Minibinder design against an HTH araC/xylS-type domain-containing protein

The target is an HTH araC/xylS-type domain-containing protein from Microbulbifer sp. A4B17.

Target sequence: MDLIAINRSIPVNTDPLVEVRRIDLKICQSNNYDLVFNRIYKAIIVNLEDQNFTVGSLSKAAFLSRSQLYRNVKKNIGVSPQFLITWLRIKKGAQFLESGVDNITWISYSVGFKSSSHFSRRFRYQYGIPPSKYKCLHSTLKCII

Starting binder sequence: SSAKEVIRRAIRTLLENDVENIPEVLAKVPPGVASKLKDVDADEIKEIVDEEVEKLEKEVGLSEEEREALKEIRAILWILADLLEERRKEREEQ

The predicted pose of the binder on its target:
Amino acid sequence: MDLIAINRSIPVNTDPLVEVRRIDLKICQSNNYDLVFNRIYKAIIVNLEDQNFTVGSLSKAAFLSRSQLYRNVKKNIGVSPQFLITWLRIKKGAQFLESGVDNITWISYSVGFKSSSHFSRRFRYQYGIPPSKYKCLHSTLKCII
Amino acid sequence: SSAKEVIRRAIRTLLENDVENIPEVLAKVPPGVASKLKDVDADEIKEIVDEEVEKLEKEVGLSEEEREALKEIRAILWILADLLEERRKEREEQ
């Protein structure tokens, strides 16, 4: 009884599209109003393609302790620094798909992932659909409007 | 709001139809959907979409197929929001 009841009584709300929408808005606002966050954001963007870029590397690049980095990102965005790095990598991947790039494997490595399967799973988590379907939908919808 | 009602109807139309035929499905949405949304900020459109999808996801009786379809519908409407904003910016630059 207890294992089944525990599984049903502890649901994880992991709807990534709701969080993705809030993250985009919060990034825009925080870049305008928090100079330290802006420095963190720019450090991520410059190093986005580096597969070895970590939260430790980010703290060094932003001239912050790990504790300062974590506090600033949580205050402004509400997520961990690692979640923010991954989110921005996936967003860049979406931009490649929108520009017409077909090679999902190339995209995944170009935005700093070490495997295309991890990229695709995280993309589905963030956008709700696989990368190939996203590309198809974007192309189709662009032609219609 | 008017934008909220238009978006709600678009979601229901897409959910009731095969989303693989987007041009055909969008033709079934009431005329003027694009015109009613063309001047609405993309972030506002996305917020409304997420609110309406969340309401539907909480309804009793949705099948797993319908829940998966809602993920795709949300992505479609998010992409449309961004594309409409791009078109607005292009008009303003001309």

All structures and binding effects here are computed, not measured.

Step 1 applies Lys71→Arg/Leu83→Met to the starting binder, which is the reference until a design betters it. In binder helix 4, Lys71 rests on target Gly128, and Leu83 on target His138, Leu141, Lys142 and Ile145. Once mutated, the binder is predicted to grip more loosely than the reference. Met83 keeps the same partners, while Arg71 lies near target Arg124. Charge repulsion or a poorer fit of the flexible methionine could be responsible.

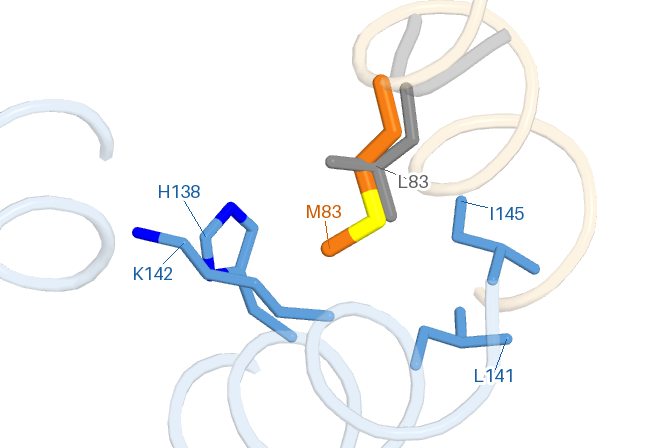
Leu83→Met beside target His138, Leu141, Lys142 and Ile145, with the old side chain gray, the new one orange and target residues blue. Here and below, any dashes link polar atoms that lie close in one sampled model; the text goes by what most predictions agree on, which may be fewer bonds.

Step 2 is Ile7→Val/Trp78→Asn. Ile7, in helix 1, has no lasting target contact; Trp78, in helix 4, covers target Val20 and Arg21. Predicted affinity is neither raised nor lowered. Asn78 only grazes target Leu17, while binder Asp50 pairs with target Arg21 and binder Arg87 gains a hydrogen bond to the target's Lys142 backbone. The large ring appears dispensable.

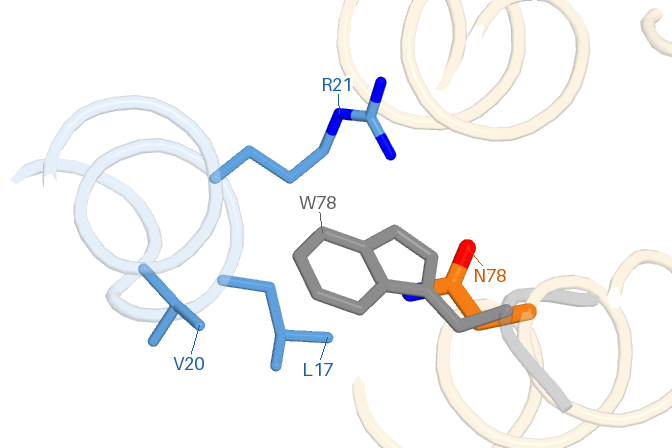
Trp78→Asn with target Leu17, Val20 and Arg21.

Step 3 is Ile79→Ala/Leu83→Lys. Ile79 sits against target Tyr134, Leu137, His138 and Leu141, a helical turn from Leu83 and its patch. The predicted verdict is greatly reduced binding. Ala79 reaches only target Leu137 and Lys83 only target Ile145. Shrinking one hydrophobic side chain and charging the other probably strips the core of the interface.

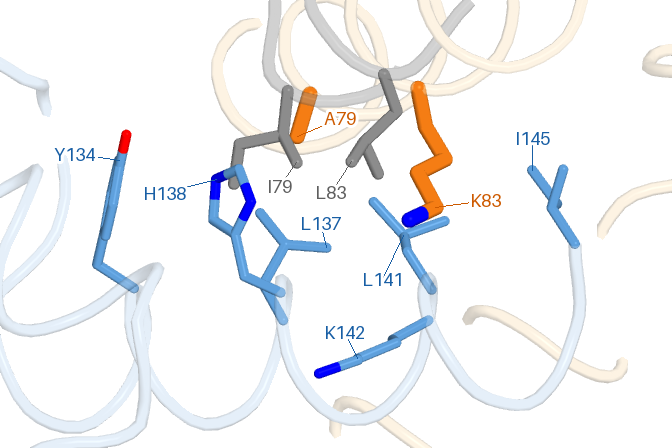
Ile79→Ala/Leu83→Lys with target Tyr134, Leu137, His138, Leu141, Lys142 and Ile145.

Step 4 is Lys71→Arg/Leu80→Tyr/Leu83→Val. Lys71 and Leu83 start as in step 1, and Leu80 brushes target Leu141 and Ile145. With these in place, modelled binding is weaker than for the reference. Tyr80 presses on both residues and Val83 keeps its partners, but Arg71 makes only glancing contacts. Despite some new contacts elsewhere, binder Glu72, Ile76 and Arg87 each lose one, so the altered bulk may seat helix 4 less well.

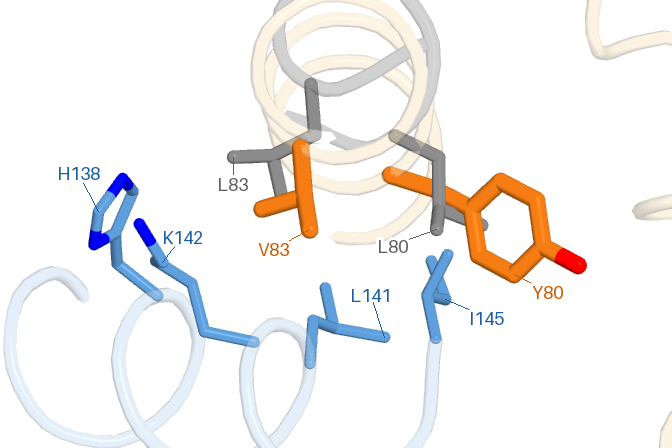
Leu80→Tyr/Leu83→Val with target His138, Leu141, Lys142 and Ile145.

Step 5 is Ile22→Phe/Leu80→Gln. Ile22, in helix 2, leans on target Leu137, and Leu80 lies at the edge of target Leu141 and Ile145. The mutant is expected to hold the target more loosely than the reference. Phe22 still meets Leu137 and Gln80 skims Leu141, so the contacts offer little explanation.

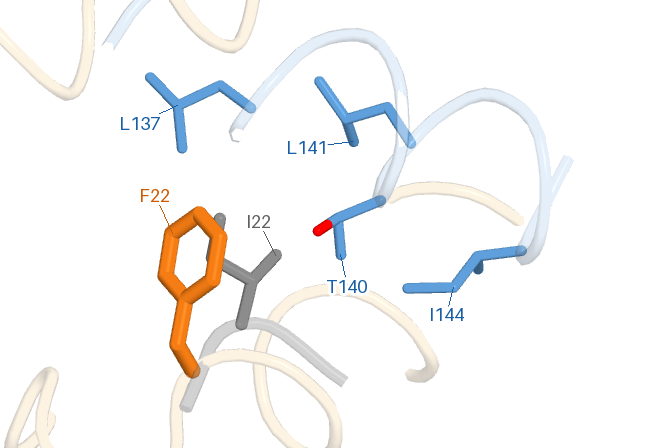
Ile22→Phe with target Leu137, Thr140, Leu141 and Ile144.

For step 6, consider Lys71→Ser/Trp78→Tyr, replacing the residues on target Gly128 and on target Val20 and Arg21. Computed affinity stays about level with the reference. Ser71 hydrogen-bonds to target Asp15, and Tyr78 lies on target Leu17 and Arg21. The new contacts may simply balance the old.

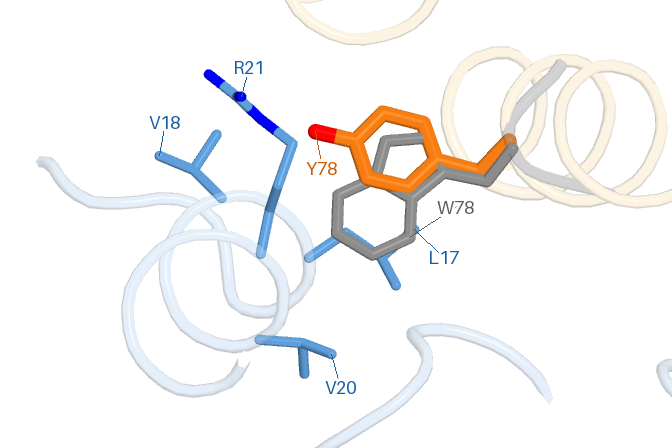
Trp78→Tyr with target Leu17, Val18, Val20 and Arg21.

Step 7 is Pro23→Glu/Trp78→Asn. Pro23, in helix 2, makes no stable target contact, and Trp78 again starts on target Val20 and Arg21. The predicted verdict is improved binding, and this design becomes the reference. Neither new residue touches the target steadily, so contacts do not explain the gain. Asn78 was part of a neutral pair in step 2, which hints at position 23, perhaps through the shape of helix 2, without isolating it.

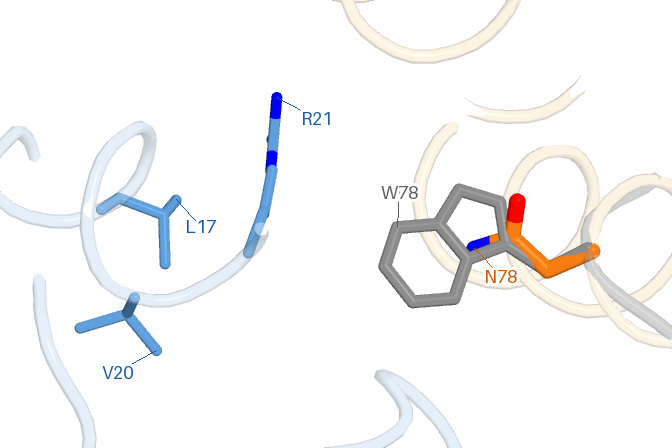
Trp78→Asn with target Leu17, Val20 and Arg21.

Step 8 is Leu56→Ile/Lys58→Arg, at helix 3 positions with no regular target contact. With both in place, predicted binding is about the same as for the reference. Ile56 stays clear and Arg58 just reaches target Pro11, as fits conservative changes outside the main interface.

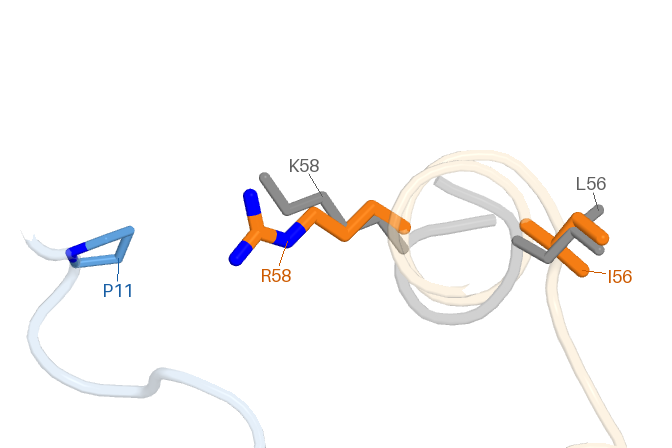
Leu56→Ile/Lys58→Arg with target Pro11.

Step 9 is Glu72→Thr/Arg87→Lys, both in helix 4. Glu72 touches target Ile129 and forms a salt bridge with target Lys133; Arg87 rests on target Ile145 and hydrogen-bonds to its backbone. The mutant should, by prediction, grip about as tightly as the reference. Lys87 reproduces those contacts, and Thr72 touches Lys133 without a salt bridge, suggesting that the charge pair adds little.

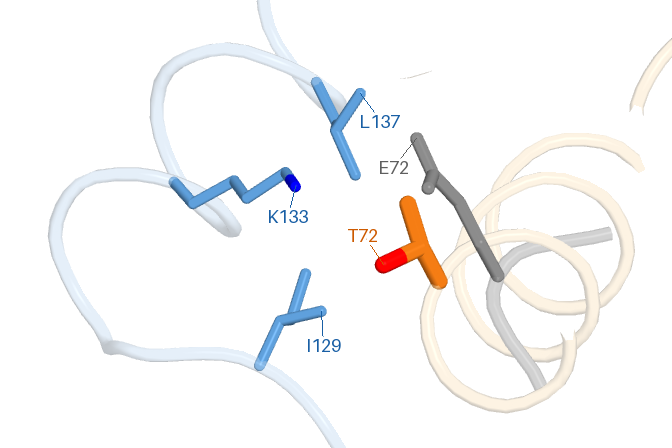
Glu72→Thr with target Ile129, Lys133 and Leu137.

For step 10, consider Ala27→Arg/Pro30→Val/Glu72→Val. In helix 2, Ala27 grazes target Ile144 and Pro30 sits on target Leu141, while Glu72 pairs with target Lys133. Predicted affinity is raised, and this becomes the reference, retaining Glu23 and Asn78. Arg27 now lies against Ile144, Val30 spans Leu141 and Ile144, and Val72 touches the target only lightly. Binder Glu23 also reaches target Thr140, and binder Arg74 pairs with target Asp15. Fuller coverage of the target's hydrophobic C-terminal helix is a plausible cause, though no single mutation can be credited.

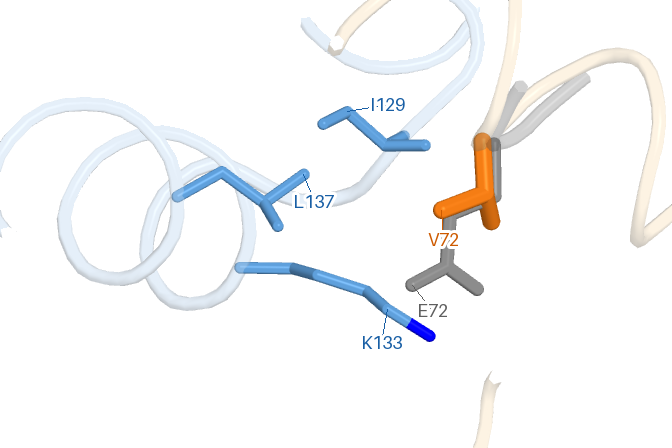
Glu72→Val with target Ile129, Lys133 and Leu137.

Step 11 is Leu26→Met/Ile48→Leu. Leu26, in helix 2, contacts target Leu141; Ile48, in helix 3, has no steady target partner. The computed verdict is essentially unchanged binding. Leu48 remains uninvolved, and Met26 spreads over target Leu137, Thr140 and Leu141, while binder Glu23 loses Thr140. One contact may merely replace another.

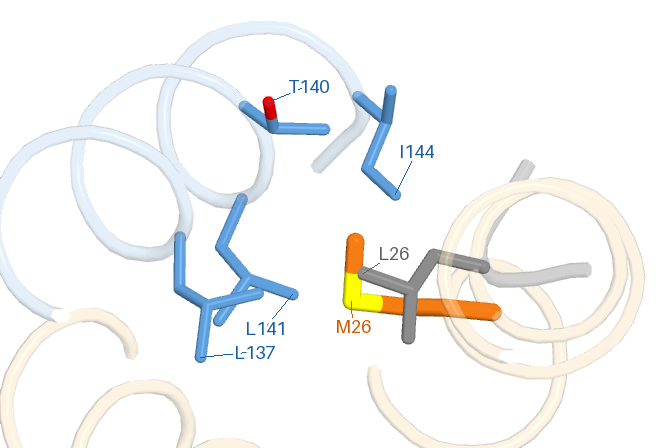
Leu26→Met with target Leu137, Thr140, Leu141 and Ile144.

Step 12 is Val30→Met/Glu47→Asp/Arg87→Val. Val30 covers target Leu141 and Ile144, Glu47 in helix 3 brushes target Arg21, and Arg87 hydrogen-bonds to the backbone of target Lys142 and Ile145. With these mutations, predicted binding is far weaker than for the reference. No reliable bound arrangement emerges, so new contacts cannot be read. Met30 may crowd the interface, and valine at 87 has no side-chain hydrogen-bond donor, but both explanations are tentative.

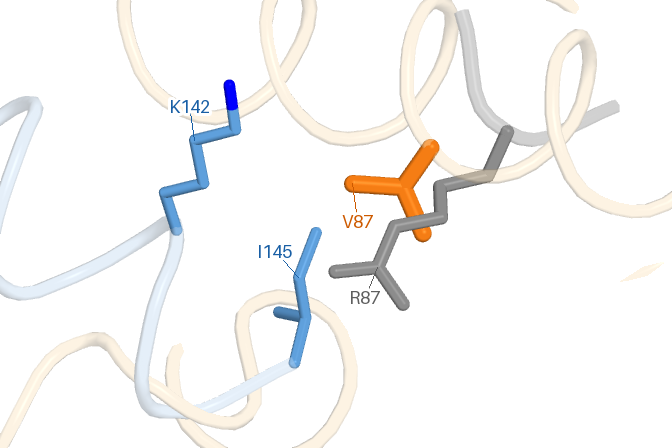
Arg87→Val with target Lys142 and Ile145, the variant overlaid on the earlier design's pose.

Step 13 is Ile76→Met/Arg87→Gln. Ile76, in helix 4, lies on target Leu137 and Leu141, and Arg87 holds the backbone at the target's end. Once these change, the binder is expected to grip about as tightly as the reference. Met76 keeps Leu141, and Gln87 rests on target Ile145 without the hydrogen bonds. Those bonds therefore seem optional, and their loss alone is unlikely to explain step 12.

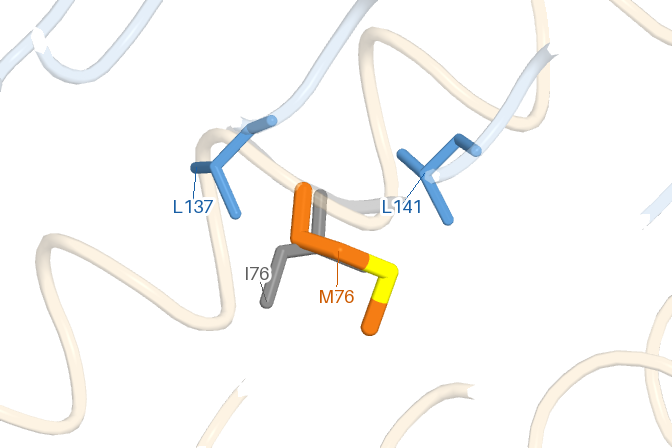
Ile76→Met with target Leu137 and Leu141.

For step 14, consider Glu47→Gln/Ile76→Arg/Arg87→His, at the positions beside target Arg21, target Leu137 and Leu141, and target Lys142 and Ile145, respectively. Modelled affinity is sharply lowered. Gln47 loses touch with the target, Arg76 retains only Leu137, and His87 meets Ile145 without hydrogen bonding. Since step 13 tolerates a similar loss at 87, the likeliest cause is the charge placed against the target's leucines.

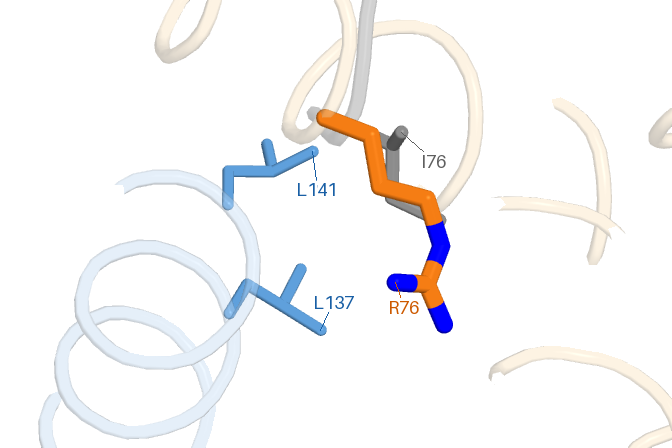
Ile76→Arg with target Leu137 and Leu141.

Step 15 is Leu26→Met/Glu57→Arg. Leu26 touches target Leu141, and Glu57, in helix 3, sits near the like-charged target Asp15. The predicted verdict is binding much like the reference's. Met26 spreads as in step 11, and Arg57 forms a salt bridge with Asp15. Binder Glu54 now approaches Asp15, which may offset the new pair.

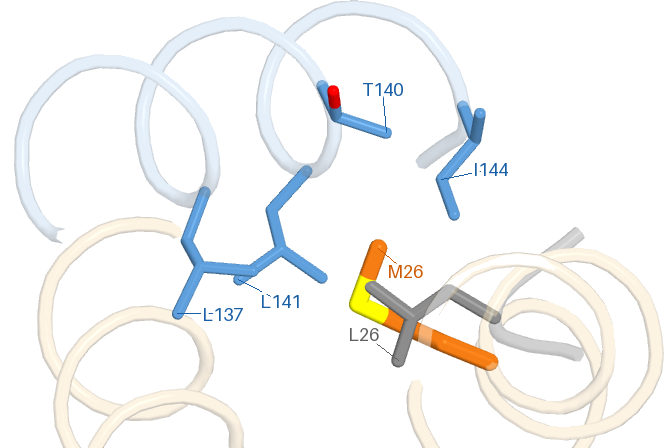
Leu26→Met with target Leu137, Thr140, Leu141 and Ile144.

Step 16 is Ile22→Val/Leu26→Lys/Val72→Ala. Ile22 skims target Leu137, Leu26 rests on target Leu141, and Val72 lightly touches target Ile129, Lys133 and Leu137. With these in place, computed binding is weaker than for the reference. Val22 moves to target Thr140, Lys26 moves to target Ile144, and Ala72 has only faint contacts. Binder Arg27 loses Ile144 and Val30 loses Leu141, suggesting that the charge and smaller side chains unsettle helix 2's hydrophobic fit.

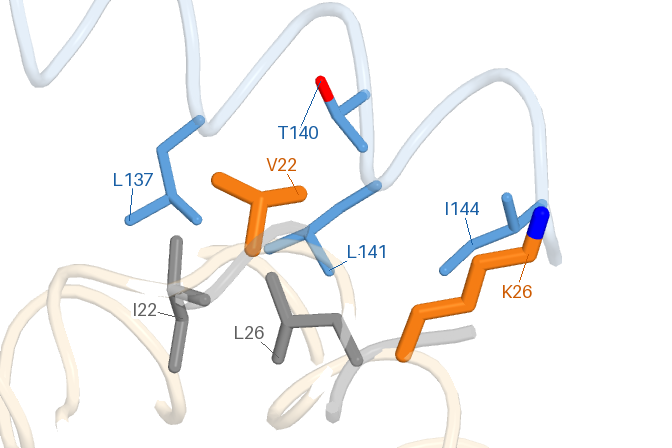
Ile22→Val/Leu26→Lys with target Leu137, Thr140, Leu141 and Ile144.

Step 17 is Glu47→Lys/Glu57→Gly/Leu84→Phe. Glu47 grazes target Arg21, Glu57 neighbors target Asp15, and Leu84, in helix 4, just reaches target Ile145. The mutant is predicted to grip about as tightly as the reference. Lys47 and Gly57 have no lasting target contacts, while Phe84 settles on Ile145. Binder Val30 loses target Leu141 and binder Arg74 loses its salt bridge, so gains and losses may cancel.

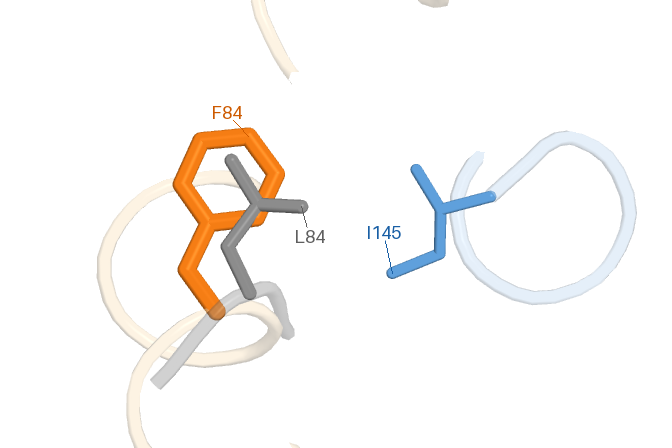
Leu84→Phe with target Ile145.

For step 18, consider Glu57→Lys/Ile79→Thr. Glu57 lies near target Asp15, and Ile79 contacts target Tyr134, His138 and Leu141. Predicted affinity is lowered relative to the reference. Lys57 pairs with Asp15, while Thr79 loses Tyr134. A positive charge at 57 was tolerated in step 15, so the smaller, more polar residue at 79 is the likelier cause, consistent with step 3.

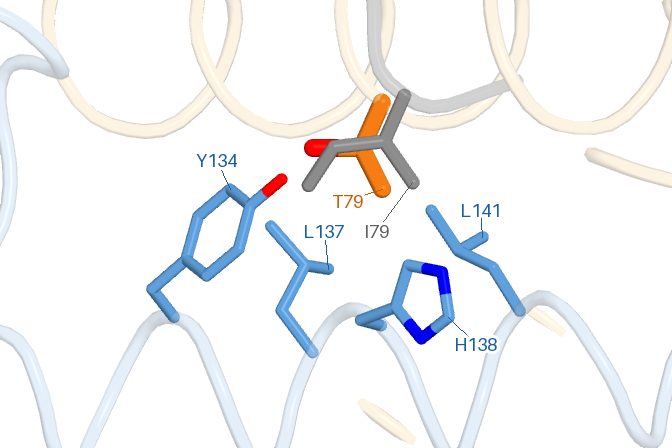
Ile79→Thr with target Tyr134, Leu137, His138 and Leu141.

Step 19 is Lys71→Ala/Arg87→Lys. Lys71 now only brushes target Gly128 and Ile129, while Arg87 bonds to the backbone of target Lys142 and Ile145. The modelled verdict is about unchanged binding, although the binder shifts on the target. Ala71 keeps the light contacts and Lys87 keeps the hydrogen bond to Ile145. Neither original side chain seems essential.

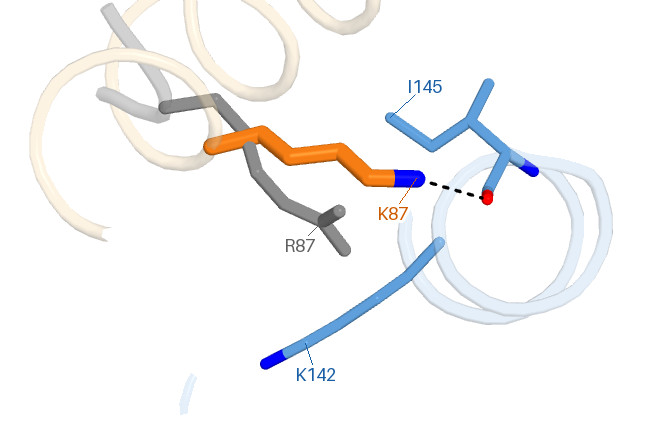
Arg87→Lys with target Lys142 and Ile145.

The best design overall comes from step 10 and carries Pro23→Glu/Ala27→Arg/Pro30→Val/Glu72→Val/Trp78→Asn. It is predicted to bind far better than the starting design, with a confidently modelled interface.

Final binder sequence: SSAKEVIRRAIRTLLENDVENIEEVLRKVVPGVASKLKDVDADEIKEIVDEEVEKLEKEVGLSEEEREALKVIRAILNILADLLEERRKEREEQ

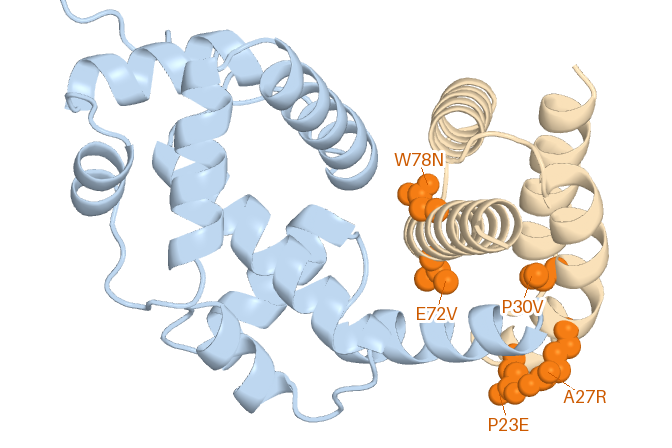
The final complex, with the target pale blue, the binder pale orange and side chains that differ from the start as orange spheres.

The predictions favor hydrophobic coverage of the target's C-terminal stretch, from Tyr134 to Ile145 and centered on Leu141. Binder helix 4 supplies this through Ile79, Leu83 and isoleucine or methionine at 76. Helix 2 adds leucine or methionine at 26, with Val30 and Arg27 against target Ile144. The best design also has Glu23 beside target Thr140 and Arg74 paired with target Asp15.

The edges appear more forgiving. Binder position 78 needs no aromatic ring, 72 needs no salt bridge, and 87 accepts arginine, lysine or glutamine. Reversing the charge at 57 brings no predicted gain. The predictions argue against charged residues at 26, 76 or 83, small or polar ones at 79, and replacing Leu83. Designs with Arg71, Met30 or substitutions at 22 or 80 also fare worse. Because the mutations come in combinations, each of these preferences is an inference.